Target, a Streptomyces response regulator transcription factor (possibly a single domain of it): MSHREIEVVRLLAEGRSNRAIAEALYLSEATVKTHLVRVHRKLRVDNRAAAVSAAVRRGLLELT

Starting antibody Fv: VH: EVQLVQSGAEVKKPGASVKVSCKASGYDFATYPMHWVRQAPGQGLEWIGGIYSFAGVAYYRRKFQGRVTMTADTSTSTVYMELSSLRSEDTAVYYCARHHRDSVRGLNYLDYWGQGTLVTVSS VL: DVQVTQSPSSLSASVGDRVTITCRSSQSIRSSDGRDKLSWYLHKPGKAPQLLIYDASNRASGVPDRFSGSGSGTDFTLTISSLQPEDFATYYCLQLYKSSLTFGQGTKVEIK

In silico complex, binder last:
């Protein structure tokens, strides 16, 4: 996954909406949705919760 | 309001296991990691491990690896810690604590704690 | 793997005294975001621990101004500028670097 995709997933793991992620990363909401589509495809998941779970299991997100 | 309510005190014999629960309310359980911390009589605070509540992925202090299992049940917003092969030195008050992490605002700390569960290991 | 050592292990003080407690980590706990992953907690018998300071120097909400944190990298200090009766407790530093947490052994602040 790209650096930007990891940043999106990290903020998703913190319980943020697409709008909040877009604001935090200085992106449009549409761009955030595009990143999430790519993340779902790369992690072979079909929802936000599964994306976070897969990222954690693959060591892409740290506990702290 | 955020609350963490732990299961009641336990008395166990050496060699047994104990499973302590921590029920969360007042927040989105899945998005906050949970940690377990203990304090034995006359001792300081000791981190046991932590779990991503949604993913069910746990990280354990090396000292407890092989004796501790942490699990989460998102349907009941409850985290469990099971400690096996109990010894007298495992006598302690066990706390669950929520990990508030906000990477944008730089927040990274344990903000809410359960009331504590006394586990006594004696023959 | 990160070791954390507090000093002193105990101290006696009077109301109004300035108290300093130090915490040293065996390696830098500054993450890639530039923040030192060090927090301070207050603990009284029969109560859950209470957060005072996070990221080395930030006071948590509701924590009085007399509590301050400083330091970076491996050396950190908690200062209580004027000790109050409710401040007699045990204080712990906590490192939260990567996927592990380590408490210092604690500093008991007792009334003189």
């Amino acid at each position: 996954m790209s650096h930007r995709e990891i940043e999106v997933v990290r903020l998703l793991a913190e319980g943020r909406s697409n709008r909040a992620i877009a604001e935090a990363l200085y992106l449009s909401e549409a761009t955030v949705k595009t990143h999430l589509v790519r993340v779902h495809r790369k992690l072979r998941v079909d929802n936000r919760a599964a994306a976070v779970s897969a990222a954690v299991r693959r060591g892409l997100l740290e506990l702290t | 309001e955020v609350q963490l309510v732990q299961s009641g005190a336990e008395v166990k014999k050496p060699g047994a296991s104990v499973k302590v629960s921590c029920k969360a309310s007042g927040y989105d359980f899945a998005t906050y990691p949970m940690h377990w911390v203990r304090q034995a009589p006359g001792q300081g605070l000791e981190w046991i491990g932590g779990i991503y509540s949604f993913a069910g992925v746990a990280y354990y202090r090396r000292k407890f690896q092989g004796r501790v299992t942490m699990t989460a049940d998102t349907s009941t917003s409850t985290v469990y810690m099971e400690l096996s092969s109990l010894r007298s030195e495992d006598t302690a008050v066990y706390y669950c604590a929520r990990h508030h992490r906000d990477s944008v605002r730089g927040l990274n700390y344990l903000d809410y704690w359960g009331q504590g569960t006394l586990v006594t290991v004696s023959s | 793997d990160v070791q954390v050592t507090q000093s002193p292990s105990s101290l006696s003080a009077s109301v109004g005294d300035r108290v300093t407690i130090t915490c040293r980590s065996s390696q830098s706990i500054r993450s890639s975001d530039g923040r030192d992953k060090l927090s301070w907690y207050l603990h009284k018998p029969g109560k859950a621990p209470q957060l005072l300071i996070y990221d080395a120097s930030n006071r948590a909400s509701g924590v009085p101004d007399r509590f301050s944190g400083s330091g970076s990298g491996t050396d950190f200090t908690l200062t209580i500028s004027s000790l109050q009766p409710e401040d007699f407790a045990t204080y712990y530093c906590l490192q939260l670097y990567k996927s592990s947490l380590t408490f210092g052994q604690g500093t008991k602040v007792e009334i003189k």

The site comprised a helix end and loop around E14, G15 and R16, a helical face from R48 to V56, and the C-terminal tail of E62, L63 and T64. CDR-H2 lay against the helical face, CDR-H3 reached both E14 and the tail, and CDR-L3 also met the tail.

All structures and effects on binding described here were predicted by a model, not measured in a laboratory. Binder residues are marked VH or VL, unmarked residues are the target's, and numbering is sequential along each chain.

## Mutant 1: VH S103M

In CDR-H3, VH S103 hydrogen-bonded to E14 through both its backbone and its side chain. Methionine there was computed to be strongly unfavorable, and the starting design remained the current lead. No reliable complex emerged, probably because methionine lacks the hydroxyl and needs much more room.

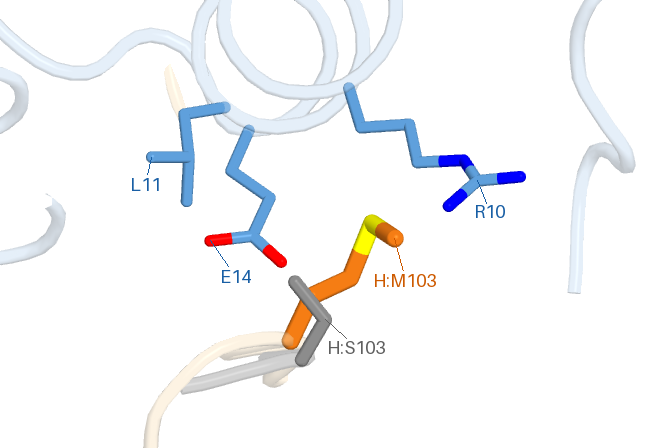
VH S103M beside R10, L11 and E14, with the old side chain gray, the new one orange and target residues blue. Only one of the repeated predictions is pictured each time, with dashes for its possible hydrogen bonds; the text goes by what most predictions agree on, which may be fewer bonds.

## Mutant 2: VH A55G

VH A55, in CDR-H2, rested against S53 and V56. With glycine, predicted affinity was essentially unchanged, and the substitution was not kept. A backbone hydrogen bond to S53 replaced the packing, while VH Y52 and VH R101 added contacts with L63. These gains may have offset the missing methyl group.

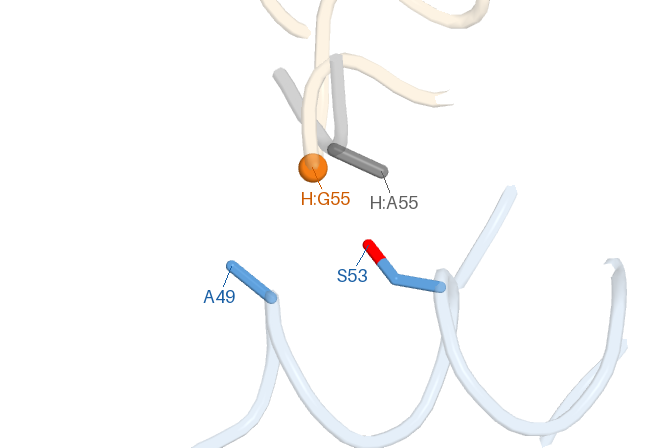
VH A55G near A49 and S53, with the old binder laid onto the new pose.

## Mutant 3: VH F54R+A55E+S103Y

VH F54 lay against A49 and S53, VH A55 touched S53 and V56, and VH S103 bonded to E14. The triple mutant ranked far lower than the current lead and could not be placed with confidence. Charges at two nonpolar packing positions or a bulky ring beside E14 could each have been responsible.

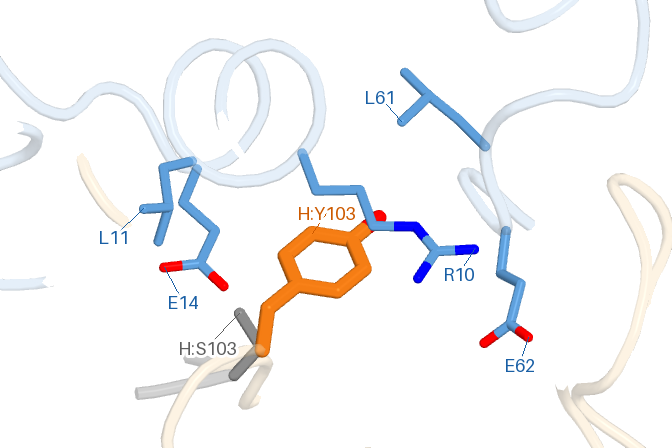
VH S103Y with R10, L11, E14, L61 and E62.

## Mutant 4: VH R101K

From CDR-H3, VH R101 hydrogen-bonded to the backbone of E62 and L63 and leaned on T64. Lysine ranked about level, so arginine stayed. The new side chain preserved those contacts and also bonded to the T64 backbone, while CDR-H2 lost some packing on the helix. Either flexible cation apparently suited the tail's backbone oxygens.

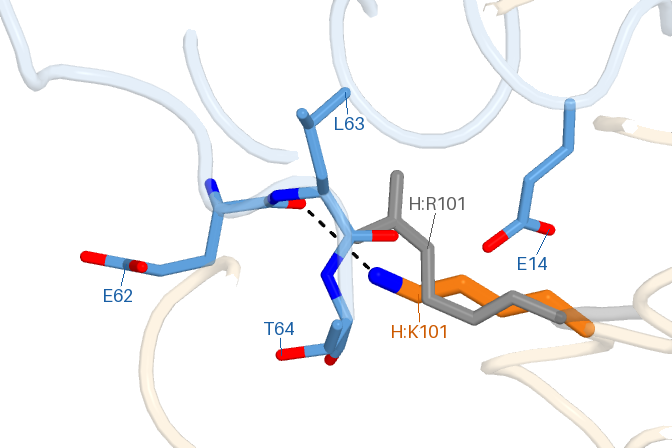
VH R101K with E14, E62, L63 and T64.

## Mutant 5: VH Y52I

VH Y52 of CDR-H2 contacted V56, E62 and L63 and hydrogen-bonded to the E62 backbone. Predicted affinity was higher with isoleucine, and this mutant became the current lead. VH I52 only grazed A13, V52 and L63, but VH F54 left S53 and gained A13, G15 and R48. Removing the tyrosine ring may have let this neighbor settle better, outweighing the lost contacts, which included VH H35 with L63.

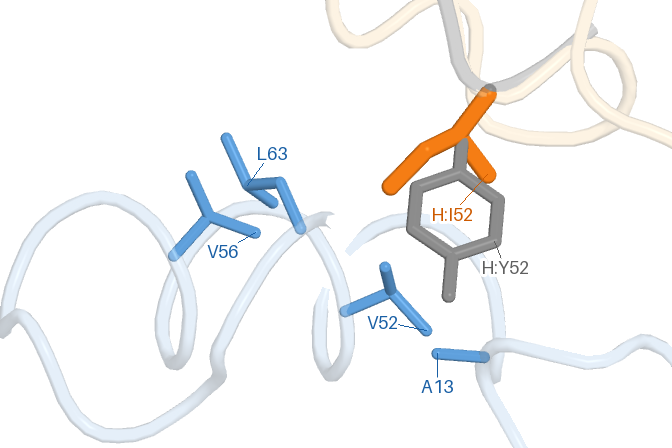
VH Y52I among A13, V52, V56 and L63, with the old binder laid onto the new pose.

## Mutant 6: VH R101Y

VH R101 still held the backbone of E62 and L63 and touched T64. Tyrosine was computed to be highly unfavorable and was dropped. No dependable pose was found. Since lysine had been tolerated, the position probably needed a flexible, positively charged donor, which a rigid neutral ring could not supply.

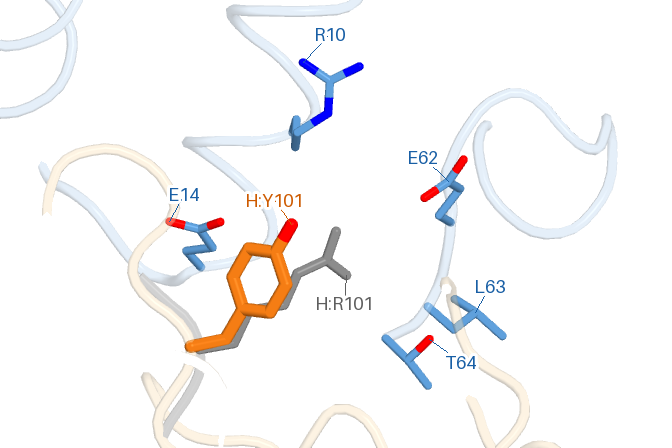
VH R101Y laid onto the earlier design's pose, near R10, E14, E62, L63 and T64.

## Mutant 7: VH T31S

In CDR-H1, VH T31 sat against G15. Serine ranked higher and joined VH Y52I in the current lead. It made only faint contact with E14 and G15; elsewhere, VH R101 gained packing against L63 and VL L101 lost it against T64. A smaller residue may have eased the fit at the G15 loop, although the contacts gave no clear explanation.

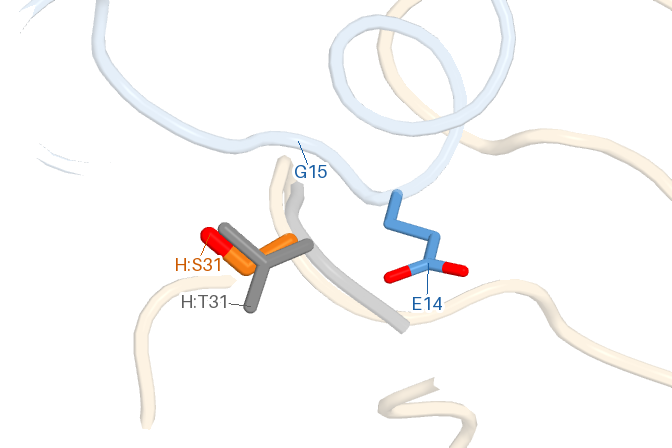
VH T31S next to E14 and G15.

## Mutant 8: VH S31P

The new VH S31 merely brushed E14 and G15. Proline lowered predicted affinity, so serine was retained. VH P31 pressed against G15, while VH F54 lost G15 and VH R101 lost its packing with L63. Threonine and proline had both packed on G15 and both ranked below serine, suggesting that this spot was better left uncrowded.

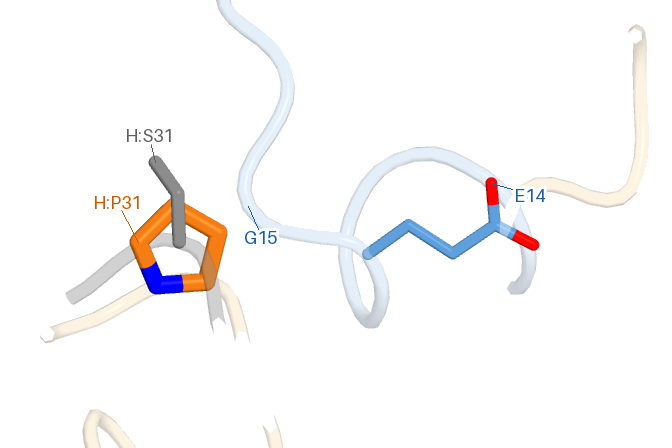
VH S31P next to E14 and G15.

## Mutant 9: VH D102W + VL Y97H+S99N

VH D102 formed a salt bridge with R16, close to the like-charged E14. In CDR-L3, VL Y97 skimmed T64, and VL S99 packed against L63 and hydrogen-bonded to L63 and T64. The combination ranked far lower and was discarded. It gave no trustworthy complex. Trading the salt bridge for a bulky indole was a plausible cause, but no substitution was tested alone.

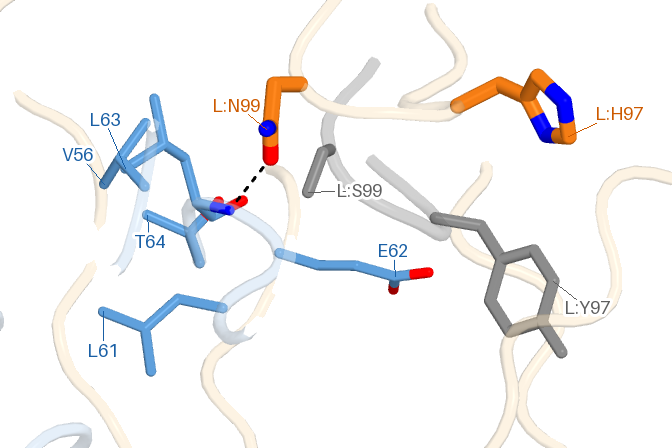
VL Y97H+S99N with V56, L61, E62, L63 and T64.

## Mutant 10: VH S31A+Y59P+N108R

VH S31 lightly touched E14 and G15, as VH N108 did T64, while VH Y59 of CDR-H2 packed against L63 and bonded to its backbone. Predicted affinity was much lower, and the current lead stood. The pose shifted: VH P59 scarcely reached L63 and T64, the other new residues made no lasting contact, and CDR-H2 lost contacts with A13, A49 and V52. Proline may have both released L63 and distorted the strand, though its share could not be separated.

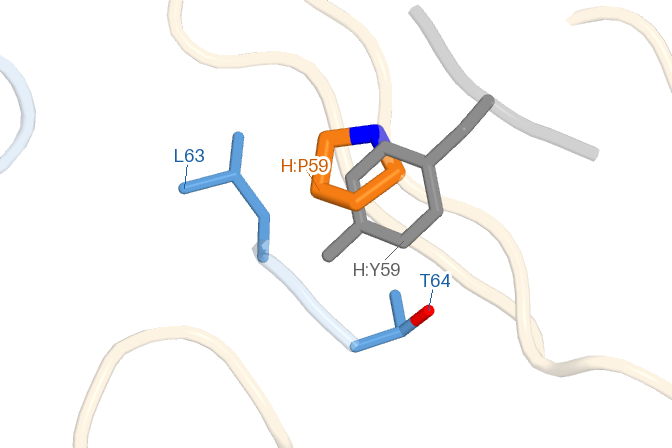
VH Y59P beside L63 and T64.

## Mutant 11: VH H99D+S103T + VL L96P

VH H99 lay against T64, VH S103 bonded to E14, and the VL L96 backbone bonded to T64. Together, the substitutions were computed to be very unfavorable, and none was kept. The binder could not be positioned reliably. An acid near the target's C-terminus, a branched residue at E14 and a proline constraining CDR-L3 were all possible reasons.

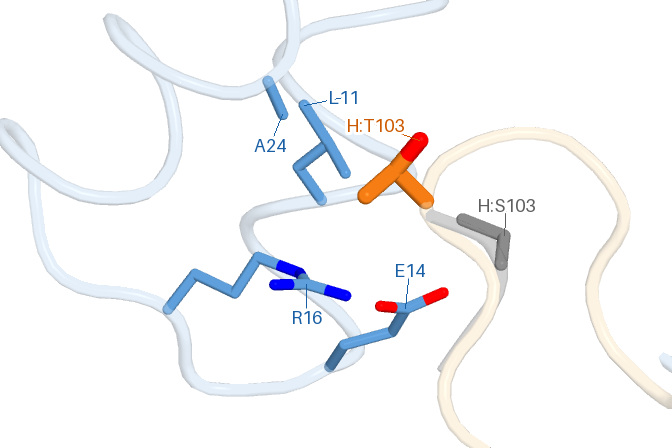
VH S103T with L11, E14, R16 and A24.

## Mutant 12: VH D28T

VH D28, in CDR-H1, had no persistent contact with the target. Threonine ranked about the same and was not carried forward. It made no stable contact either, so the charge at this position probably mattered little.

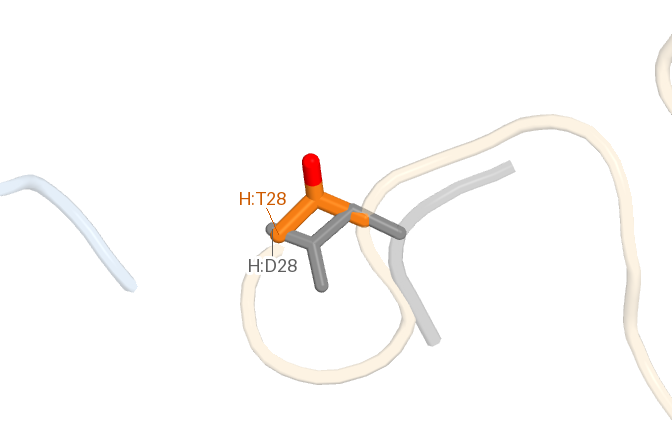
VH D28T, with no target residue close enough to be drawn.

## Mutant 13: VH L110I + VL Y97G+S99N

VH L110 of CDR-H3 made no consistent target contact, VL Y97 grazed T64, and VL S99 held L63 and T64. This mutant ranked higher, and all three substitutions entered the current lead. Contacts at the substituted positions were unchanged, but VL S32 of CDR-L1 gained backbone and side-chain hydrogen bonds to E62, while VH R101 lost packing with L63. Replacing the tyrosine with glycine may have let the VL loops adjust around the tail, but no single substitution could be credited. The presence of VL S99N here suggested that it alone had not caused the drop in mutant 9.

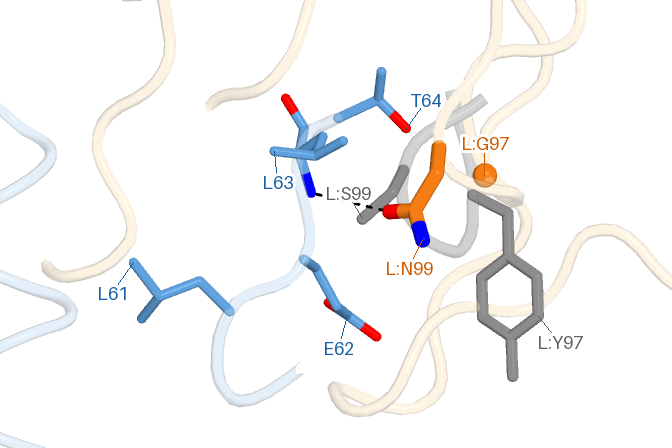
VL Y97G+S99N with L61, E62, L63 and T64.

## Mutant 14: VL L96I

VL L96 hydrogen-bonded to T64 through its backbone. Its isomer isoleucine was computed to be unfavorable, and leucine stayed. Packing against T64 replaced that bond, VH N108 and VL G97 gained bonds to T64, and VL K98 touched E62, but VL S32 lost its bonds to E62. Branching near the backbone may have reshaped CDR-L3 at the expense of CDR-L1.

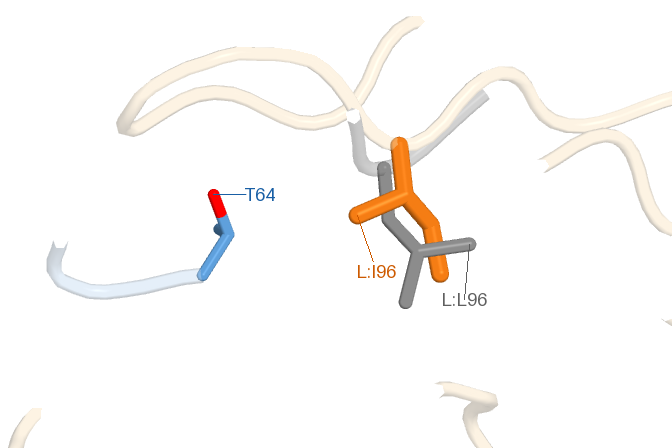
VL L96I beside T64.

## Mutant 15: VL N99V

VL N99 packed against L63, bonded to that residue's backbone, and used its own backbone to bond to T64. With valine, predicted affinity was far lower, so asparagine was kept. Only a faint touch on T64 remained, although the VL K98 backbone gained a bond there. Serine and asparagine can both donate a side-chain hydrogen bond, and valine's inability to do so likely explained the loss.

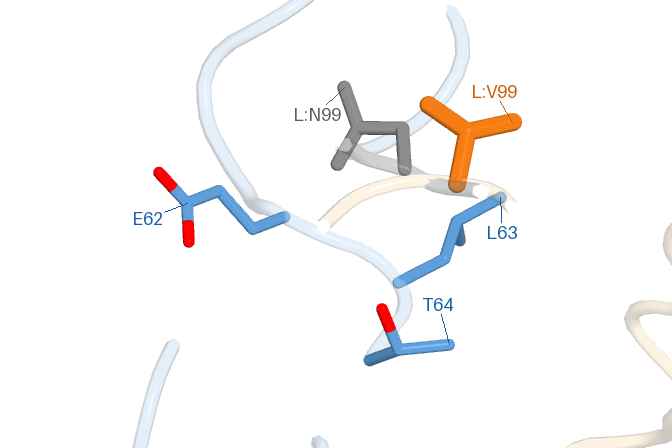
VL N99V with E62, L63 and T64.

## The final design

Mutant 13 was the best overall and ranked far higher than the start, carrying VH T31S+Y52I+L110I and VL Y97G+S99N.

Final sequence: VH: EVQLVQSGAEVKKPGASVKVSCKASGYDFASYPMHWVRQAPGQGLEWIGGIISFAGVAYYRRKFQGRVTMTADTSTSTVYMELSSLRSEDTAVYYCARHHRDSVRGLNYIDYWGQGTLVTVSS VL: DVQVTQSPSSLSASVGDRVTITCRSSQSIRSSDGRDKLSWYLHKPGKAPQLLIYDASNRASGVPDRFSGSGSGTDFTLTISSLQPEDFATYYCLQLGKNSLTFGQGTKVEIK

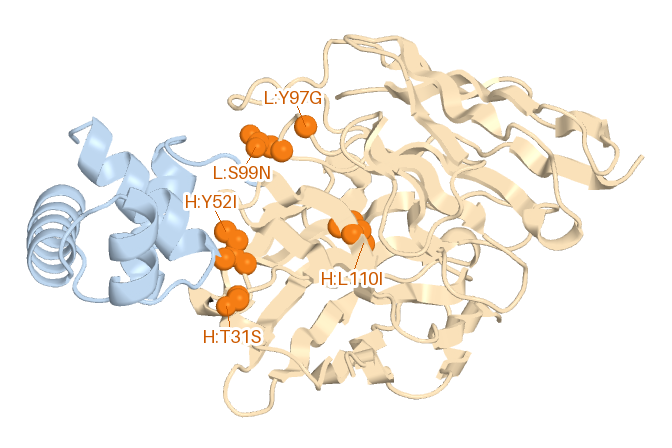
The whole final complex, with the target pale blue, the binder pale orange and side chains that differ from the start as orange spheres.

## What the predictions favored

At the target's tail, the predictions favored hydrogen bonding, mostly to its backbone: arginine or lysine at VH 101, a small polar residue at VL 99, and VH Y59 against L63. VH H99 and VL L96 held T64, and VL S32 engaged E62.

Against the helices, the favored surface was nonpolar. VH F54 spanned L12, A13, G15, A49 and V52, supported by VH I52, VH V57 and a small residue at VH 55. At the loop, the best design paired VH S103 with E14 and VH D102 with R16, and kept VH 31 small.

The changes to avoid were a long nonpolar residue at VH 103, an aromatic ring at VH 101, valine at VL 99, isoleucine at VL 96 and proline at VH 31. Charges at VH 54 and VH 55, an acid at VH 99, tryptophan at VH 102 and proline at VH 59 or VL 96 were also suspect, though they appeared only in combinations.